# Nanobody design against a putative pterin-4-alpha-carbinolamine dehydratase

Target, a putative pterin-4-alpha-carbinolamine dehydratase: MTALTQMKCEACQADAPKVTDEELAELIRMIPDWGVQVRDGIMQLERVYKFKNFKLAMAFTNKLAELAEEEFHHPGILTEWGKVTVTWWSHSIKGLHKNDFIMAAKTDLLLD

Starting nanobody (numbered sequentially, not by an antibody scheme): QVQLVETGGGLVQPGGSLRLSCTASGFPFQYSNMNWVRQAPGKGLEWLSRINHSGSDTKYADSVKGRFTISRDNAKNTLYLQMNSLQPDDTAVYFCARDRGSTDPEDFDADSWGQGTQVTVSS

The predicted pose of the binder on its target:
């Protein structure tokens, strides 16, 4: 299976199907530190990243913002002192698309 | 409504074993990363172990490594902790909890905790 970090996001039209249960089971294994949360009936991928201070949390946030612009797919980002909470879901379909898993995996790479 | 129910606690002699269970409902357990945490009398929360959603990745605190084993059965929505070689300082209330990608219990969602099960290790 091709690593998610080597893939490119695809256009996601409003009528695109959400990932199936089978796809979700496969894709989630590739991002073992992420979990699925449900908020307002919408499945979303979530991870909290820890940092020593706000400066480092903000630097990570800015790197994530640049990645989101490059891929034209945008996350929820909550930056606090010492931590950043990142959520991925596809707003156009109000749920999870393969793009969200691609972006989650690329988000993890920003730690390097 | 998220529910986590721990069972399997009890009184055991030093050197003994217990297996804790945590039955989950109200959230997608099979896509959630799960943890065991304990709180000894008069102490703060101590993170013990984490297992990712598929069970392929496990982590342990140094204090329990080699003695405790985390596992899960996604078909039964159940998380387990096998505890061996128990000692008196393992006496605590044990909780299962869903995490958000961090092993710091302060980062866990407030509604993602069970009520706990008491483990007492005493002669």
């Amino acid at each position: 299976m091709t690593a998610l970090t080597q893939m490119k996001c695809e256009a996601c039209q409003a009528d695109a199907p959400k990932v199936t249960d089978e796809e979700l089971a496969e894709l989630i294994r590739m991002i073992p530190d992420w979990g699925v949360q449900v908020r307002d009936g919408i499945m979303q991928l979530e991870r909290v990243y820890k940092f020593k201070n706000f400066k480092l949390a903000m630097a990570f946030t800015n790197k994530l913002a640049e990645l989101a612009e490059e891929e034209f797919h945008h996350p929820g980002i909550l930056t606090e002192w010492g931590k950043v909470t990142v959520t991925w879901w596809s707003h156009s379909i109000k749920g999870l698309h393969k793009n969200d898993f691609i972006m989650a995996a690329k988000t993890d790479l920003l730690l390097d | 409504q998220v529910q986590l129910v721990e069972t399997g606690g009890g009184l055991v002699q030093p050197g003994g074993s217990l297996r804790l269970s945590c039955t989950a409902s109200g959230f997608p357990f099979q896509y959630s990363n799960m943890n065991w945490v304990r709180q000894a009398p008069g102490k703060g929360l101590e993170w013990l172990s984490r297992i990712n959603h598929s069970g392929s990745d496990t982590k342990y605190a140094d204090s329990v490594k080699g003695r405790f084993t985390i596992s899960r059965d996604n078909a039964k929505n159940t998380l387990y902790l096998q505890m061996n070689s128990l000692q008196p300082d393992d006496t605590a209330v044990y909780f299962c909890a869903r995490d958000r990608g961090s092993t710091d219990p302060e980062d866990f969602d407030a509604d993602s905790w069970g009520q706990g099960t008491q483990v007492t290790v005493s002669s």

All structures and binding outcomes here come from a structure prediction model, and none is measured experimentally.

## Round 1: Y31F and D111S

Y31F removes the hydroxyl from a CDR1 tyrosine that hydrogen-bonds to the backbone of target D21 and rests against L24, A25 and V36. D111S neutralizes a CDR3 residue with no stable target contact. The pair is predicted to bind more tightly and becomes the parent, the design on which further replacements are made.

F31 lies against all of these target residues and keeps a backbone hydrogen bond with V36. A plain ring may suit this largely nonpolar patch, although either replacement could supply the gain.

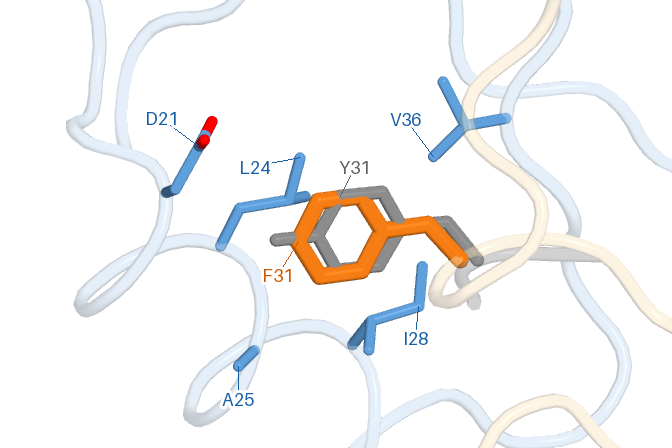
Y31F beside target D21, L24, A25, I28 and V36, with the old side chain gray, the new one orange and target residues blue. Each close-up shows one of several predicted models, with close polar atoms joined by dashes; a bond that most other predictions lack is treated as absent in the text.

## Round 2: D99L

D99L puts a hydrophobic side chain in place of a CDR3 aspartate linked to target Q37 by a backbone hydrogen bond. This is predicted to diminish binding greatly, and the parent is kept. The model cannot place the variant reliably. Since leucine retains the same backbone groups, the aspartate side chain may matter for the shape of the loop.

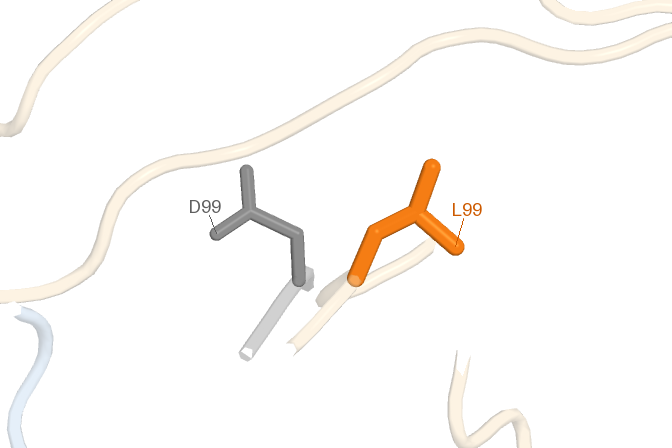
D99L, with the variant laid onto the parent's pose and no target residue near enough to draw.

## Round 3: N33L and S102V

N33L replaces a CDR1 asparagine that hydrogen-bonds to the backbone of target W34, and S102V replaces a CDR3 serine that grazes target V48 and K50. Predicted binding is essentially unchanged, so neither is carried forward.

L33 lies against target D33 and W34, and V102 against V48 and K50. Binder H53 also gains contact with target P32 and a hydrogen bond to the W34 backbone. The added contacts bring no evident net benefit.

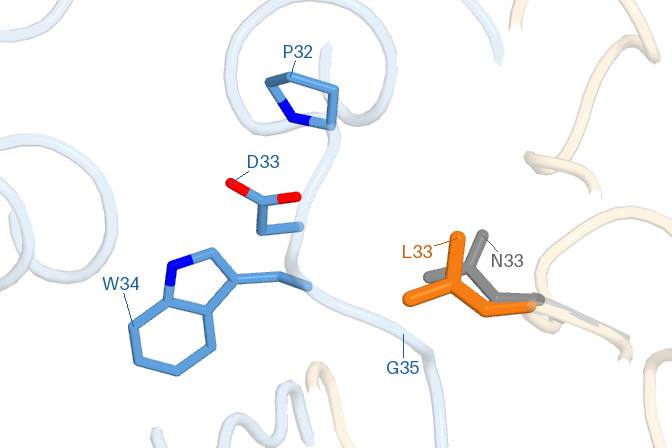
N33L beside target P32, D33, W34 and G35.

## Round 4: S111A

S111A removes the hydroxyl from a CDR3 serine with no lasting target contact. The replacement is predicted to be tolerated, with about the same binding, and the parent stands. Alanine likewise finds no partner, suggesting that the hydroxyl matters little here.

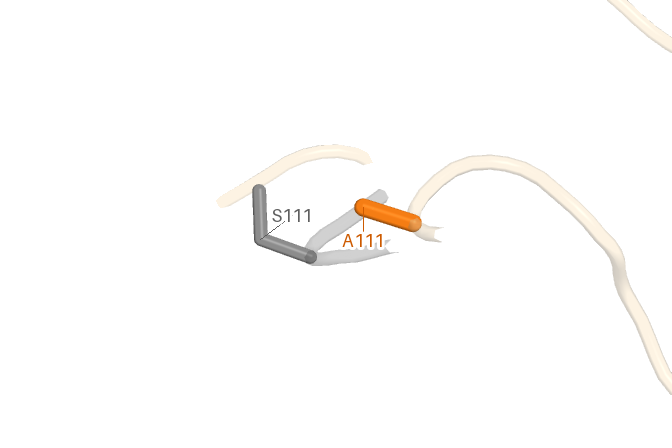
S111A, with no target residue near enough to draw.

## Round 5: S32T and G101K

S32T enlarges a CDR1 serine in light contact with target V36, while G101K adds a long, positive side chain where CDR3 skims target D33, R47 and V48. The variant is predicted to bind far more weakly and is dropped. Its position on the target is uncertain. Lysine may crowd the interface or be repelled by target R47, but T32 could also contribute.

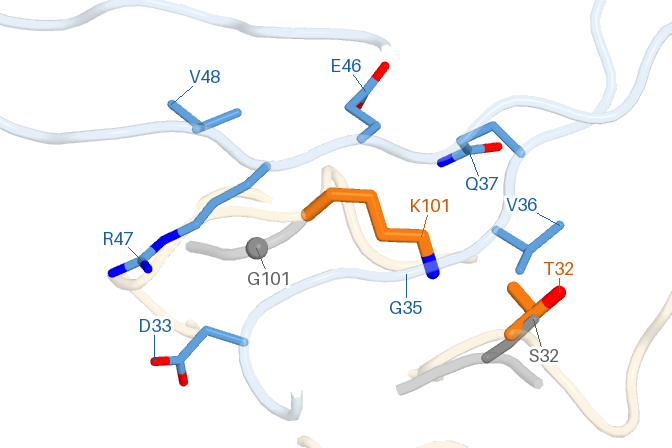
G101K and S32T with target D33, V36, R47, V48 and their neighbors.

## Round 6: N33L

N33L now appears alone, again replacing the asparagine that bonds to the backbone of target W34. It is expected to enhance affinity, and this variant becomes the parent.

Leucine settles against target D33 and W34. In CDR2, R50 gains a salt bridge with target D33, while H53 contacts P32 and hydrogen-bonds to the W34 backbone. Leucine thus appears to add packing while histidine takes over the polar role. By comparison, S102V probably cancels this benefit in round 3.

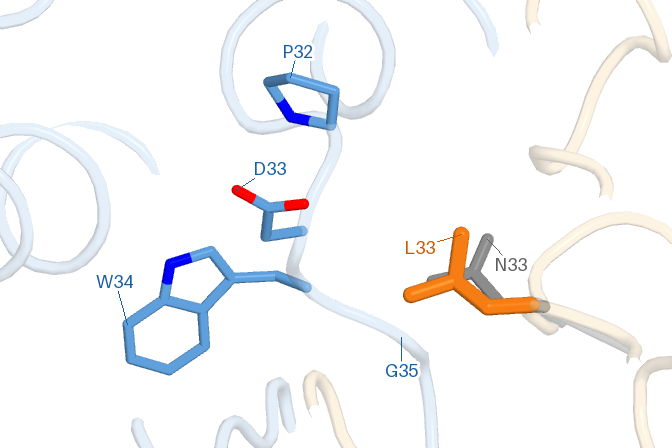
N33L alone, next to target P32, D33, W34 and G35.

## Round 7: H53M and R100S

H53M replaces the histidine that touches target I28 and P32 and bonds to the W34 backbone. R100S shortens a CDR3 arginine that forms a salt bridge with target E46, lies along V48 with a backbone hydrogen bond, and sits near the like-charged R39.

Together they are predicted to be severely damaging, and the parent is retained. No dependable binding geometry emerges. Methionine lacks histidine's polar ring and serine cannot form a salt bridge, so either loss could be responsible.

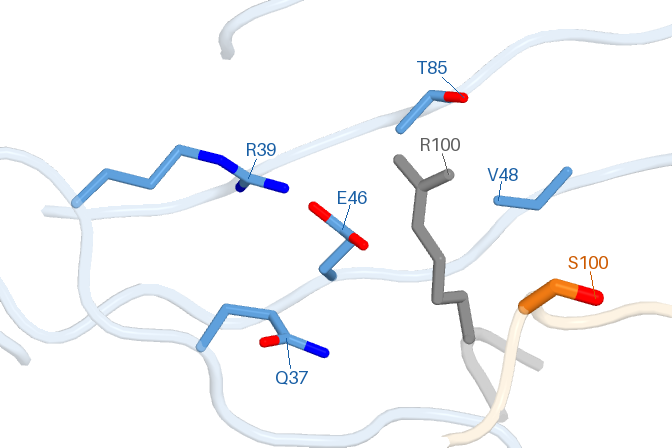
R100S among target Q37, R39, E46, V48 and T85.

## Round 8: L33F

L33F enlarges the leucine resting on target D33 and W34. Affinity is expected to fall sharply, so leucine stays.

The ring additionally reaches target P32, and binder D107 meets target V48. However, binder R50 loses its salt bridge with target D33, and target V36 loses its contact with binder P28 and its backbone bond with F31. Phenylalanine is probably too bulky here and shifts the surrounding loops.

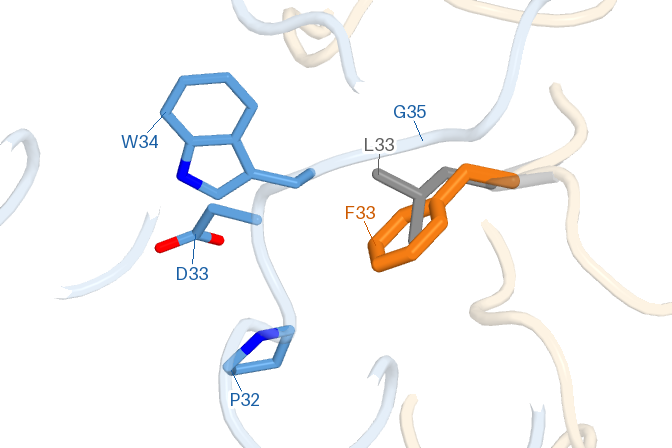
L33F beside target P32, D33, W34 and G35.

## Round 9: G101A and D104P

G101A adds a methyl group where CDR3 brushes target D33, R47 and V48, and D104P replaces an aspartate salt-bridged to target K50. This pair is predicted to diminish binding and is not kept.

A101 touches target W34 and forms a backbone bond with V48, while P104 has no steady partner. Binder T103, D107 and D109 gain polar contacts, but L33 loses its packing and R100 its backbone bond with target V48. These losses, with that of the salt bridge, may outweigh the gains.

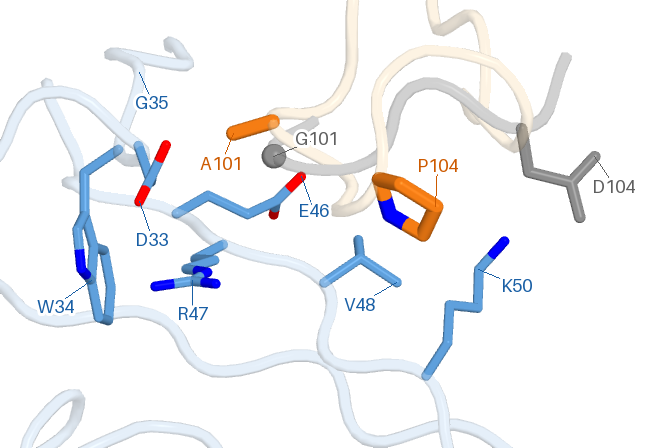
G101A and D104P with target D33, W34, R47, V48, K50 and their neighbors.

## Round 10: R100Q and S102T

R100Q neutralizes the arginine that engages target E46 and V48, and S102T adds a methyl group to the serine at the edge of target V48 and K50. The variant is predicted to bind more weakly, leaving the parent in place.

Q100 still touches target E46 and keeps the backbone bond with V48, which T102 now rests against. The missing salt bridge is a plausible cause, though branching at binder position 102 may also cost something, as inferred for valine.

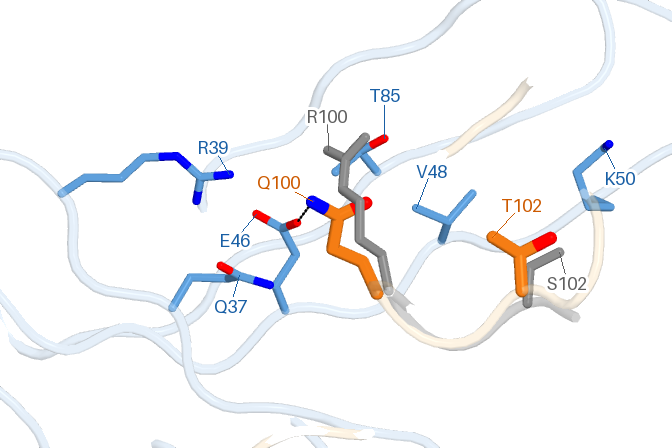
R100Q and S102T near target Q37, R39, E46, V48, K50 and T85.

## Round 11: F31V and D107P

F31V removes the ring that covers target D21, L24, A25 and V36. D107P replaces a CDR3 aspartate salt-bridged to target K50 and K83. A large reduction in affinity is expected, and both are discarded. The modelled complex is too uncertain to assign contacts. Valine may be too small for the patch, while proline removes a charge and constrains the backbone.

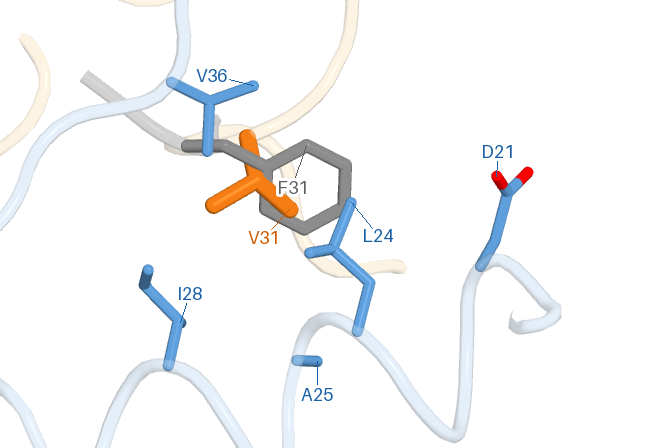
F31V facing target D21, L24, A25, I28 and V36.

## Round 12: F31I and D107Y

F31I and D107Y alter the same binder residues, the ring on the target's L24 patch and the acid paired with target K50 and K83. The combination is predicted to be highly damaging, and the parent continues. Again the model settles on no trustworthy arrangement. Both rounds remove an aromatic ring and a negative charge together, so the two effects cannot be separated.

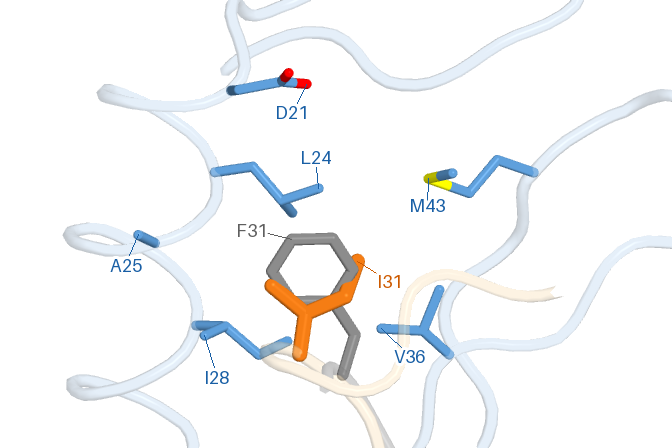
F31I facing target D21, L24, A25, I28, V36 and M43.

## Round 13: S56D and D109E

S56D adds an acid to CDR2, and D109E lengthens one in CDR3. Neither original residue contacts the target consistently. The pair is predicted to boost binding and gives the new parent.

D56 forms a salt bridge with target R29, and E109 lies against K50 and K83, pairing with their charges. Binder R98 and G101 gain hydrogen bonds to the backbones of target V36 and V48, respectively. Some CDR1 contacts with target V36 and W34 lapse, and binder R100 approaches the like-charged target K83. The new charge pairs probably outweigh these costs, though each replacement's share is unknown.

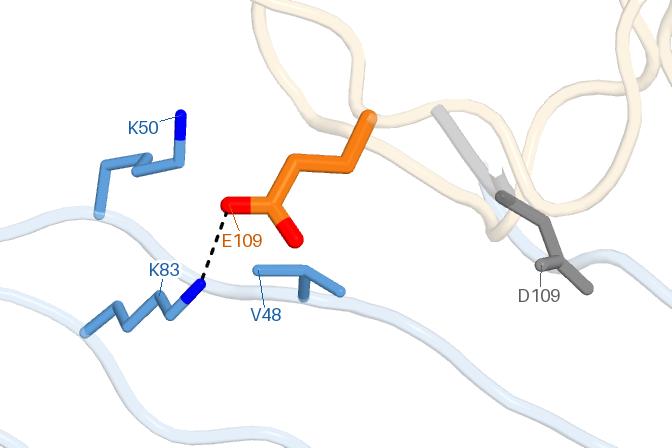
D109E near target V48, K50 and K83, with the old binder laid onto the new pose.

## Round 14: S102N and D107R

S102N changes a serine whose backbone now bonds to that of target D33, and D107R reverses the charge of an aspartate salt-bridged to target K50. The resulting design is predicted to bind much more weakly and is set aside.

N102 only skims target D33, R47 and V48. R107 keeps a backbone hydrogen bond to K50 but loses the salt bridge. A positive charge likely fits poorly beside this lysine, and the lost backbone bond to target D33 may add to the penalty.

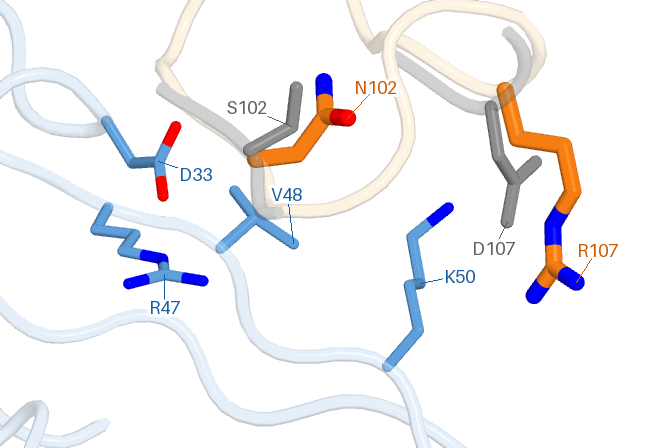
S102N and D107R with target D33, R47, V48 and K50.

## Round 15: F31Y and S102T

F31Y restores the hydroxyl on the ring touching target D21, L24, A25 and V36, while S102T replaces the serine backbone-bonded to target D33. They are expected to reduce affinity, so the parent is unchanged.

Y31 regains hydrogen bonds to the backbones of target D21 and V36. T102 trades the D33 bond for contact with V48, and binder E109 shifts its packing from target K83 to V48. The result fits a preference for both F31 and S102 without isolating either.

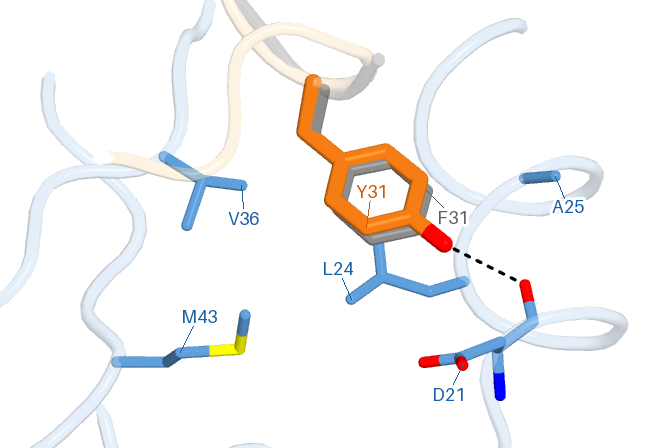
F31Y beside target D21, L24, A25, V36 and M43.

## Round 16: R100H and E109D

R100H replaces the arginine paired with target E46, and E109D shortens the glutamate paired with target K50 and K83. Predicted binding diminishes steeply, and neither is retained.

H100 contacts target Q37, E46 and the V48 backbone but forms no salt bridge, and D109 loses steady contact. Binder R98, G101 and S102 also lose their bonds to the target backbone. Renewed CDR1 contacts and a salt bridge from binder D104 to target K50 apparently cannot compensate.

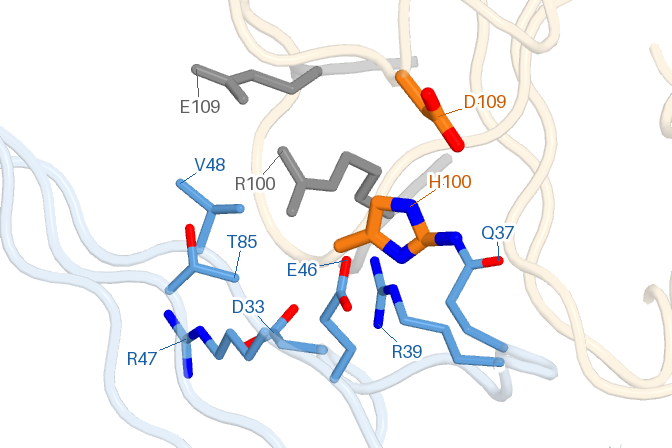
R100H and E109D with target Q37, R39, E46, V48 and their neighbors.

## Round 17: E109D and S111D

E109D again shortens the acid that reaches target K50 and K83, and S111D restores a charge where serine lightly touches target Q37. This double reversion is predicted to bind more weakly and is not adopted.

D109 merely grazes target R39, D111 has no stable partner, and binder R98 loses its bond to the target V36 backbone. As in round 16, aspartate seems too short to hold the lysines as glutamate does, though D111 may contribute.

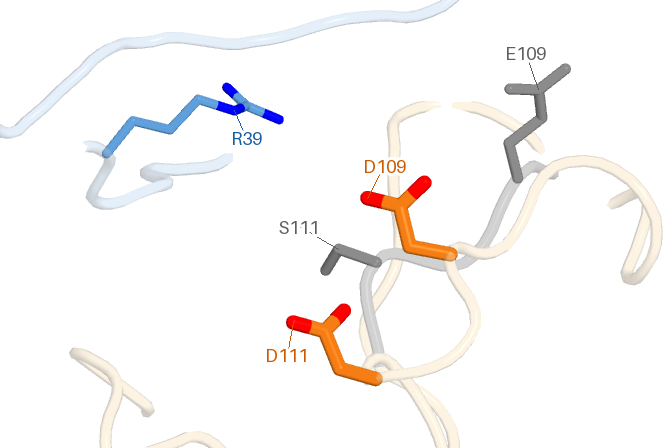
E109D and S111D with target R39, the old binder laid onto the new pose.

## Round 18: L33I and R100P

L33I reshapes the side chain resting on target D33, and R100P replaces the arginine that engages target E46 and V48. The pair is expected to reduce affinity substantially, so the parent remains.

I33 preserves the D33 contact, whereas P100 only brushes V48. Binder R98, G101 and S102 lose their bonds to the target backbone. Proline is the likelier cause, since it removes the salt bridge and may distort CDR3, but it is not tested alone.

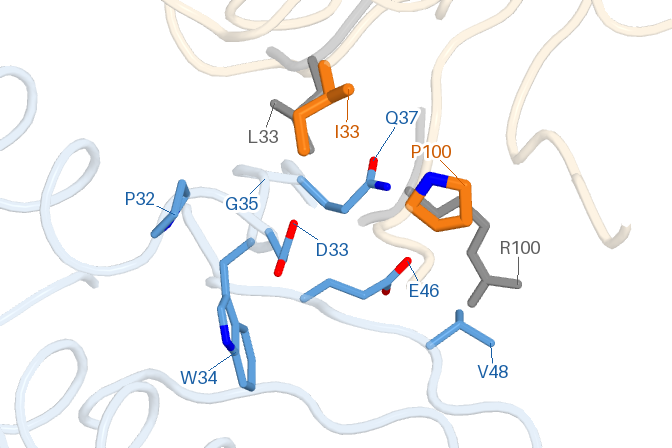
R100P and L33I with target D33, W34, E46, V48 and their neighbors.

## Round 19: T103V and S111T

T103V swaps a hydroxyl for a methyl group on a CDR3 threonine hydrogen-bonded to target R47. S111T enlarges the serine at the fringe of target Q37. These replacements are predicted to be strongly damaging and are not carried forward.

V103 touches target R47 without the hydrogen bond, and T111 sits against Q37. A nonpolar group probably serves the arginine poorly, although an effect of T111 cannot be excluded.

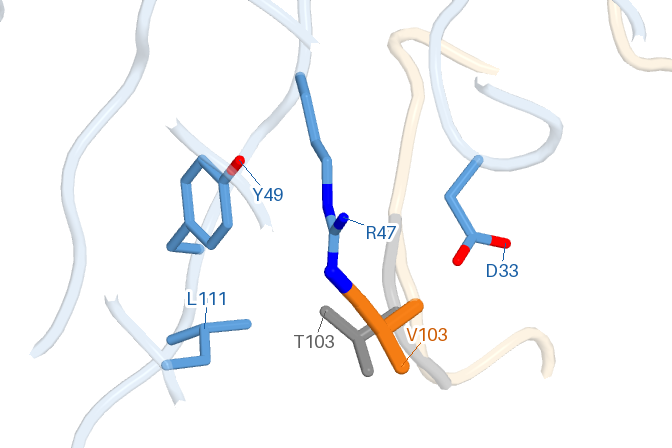
T103V among target D33, R47, Y49 and L111.

## Final design and what the predictions favor

The best design is that of round 13, which carries Y31F, N33L, S56D, D109E and D111S. It is predicted to bind far more tightly than the starting nanobody, with moderate confidence in the modelled interface.

Final sequence: QVQLVETGGGLVQPGGSLRLSCTASGFPFQFSLMNWVRQAPGKGLEWLSRINHSGDDTKYADSVKGRFTISRDNAKNTLYLQMNSLQPDDTAVYFCARDRGSTDPEDFEASSWGQGTQVTVSS

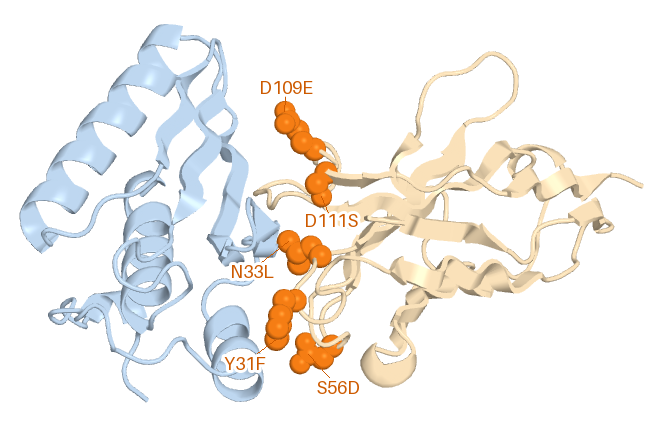
The final complex, with the target pale blue, the binder pale orange and side chains that differ from the start as orange spheres.

In CDR1, the predictions favor nonpolar side chains of the right size: phenylalanine at 31 against target L24, A25 and V36, and leucine at 33 against target D33. N33L is the only replacement predicted to be advantageous in isolation, and preferences drawn from paired replacements are less certain.

Elsewhere the favored design matches the target's charges. Binder R50 and R100 pair with target D33 and E46, binder D56 with target R29, and binder D107 with target K50, while the longer E109 reaches both K50 and K83. Hydrogen bonds complete the interface, from binder H53 and R98 to the target backbone and from T103 to target R47. Small residues at binder positions 101 and 102 appear to let the two backbones meet.

The predictions argue against an aromatic ring at binder position 33 and leucine in place of D99. More tentatively, they disfavor losing the ring at 31, removing the charge at 100 or 107, shortening E109, enlarging G101 or S102, making 53 or 103 nonpolar, and placing proline along the contacting stretch of CDR3.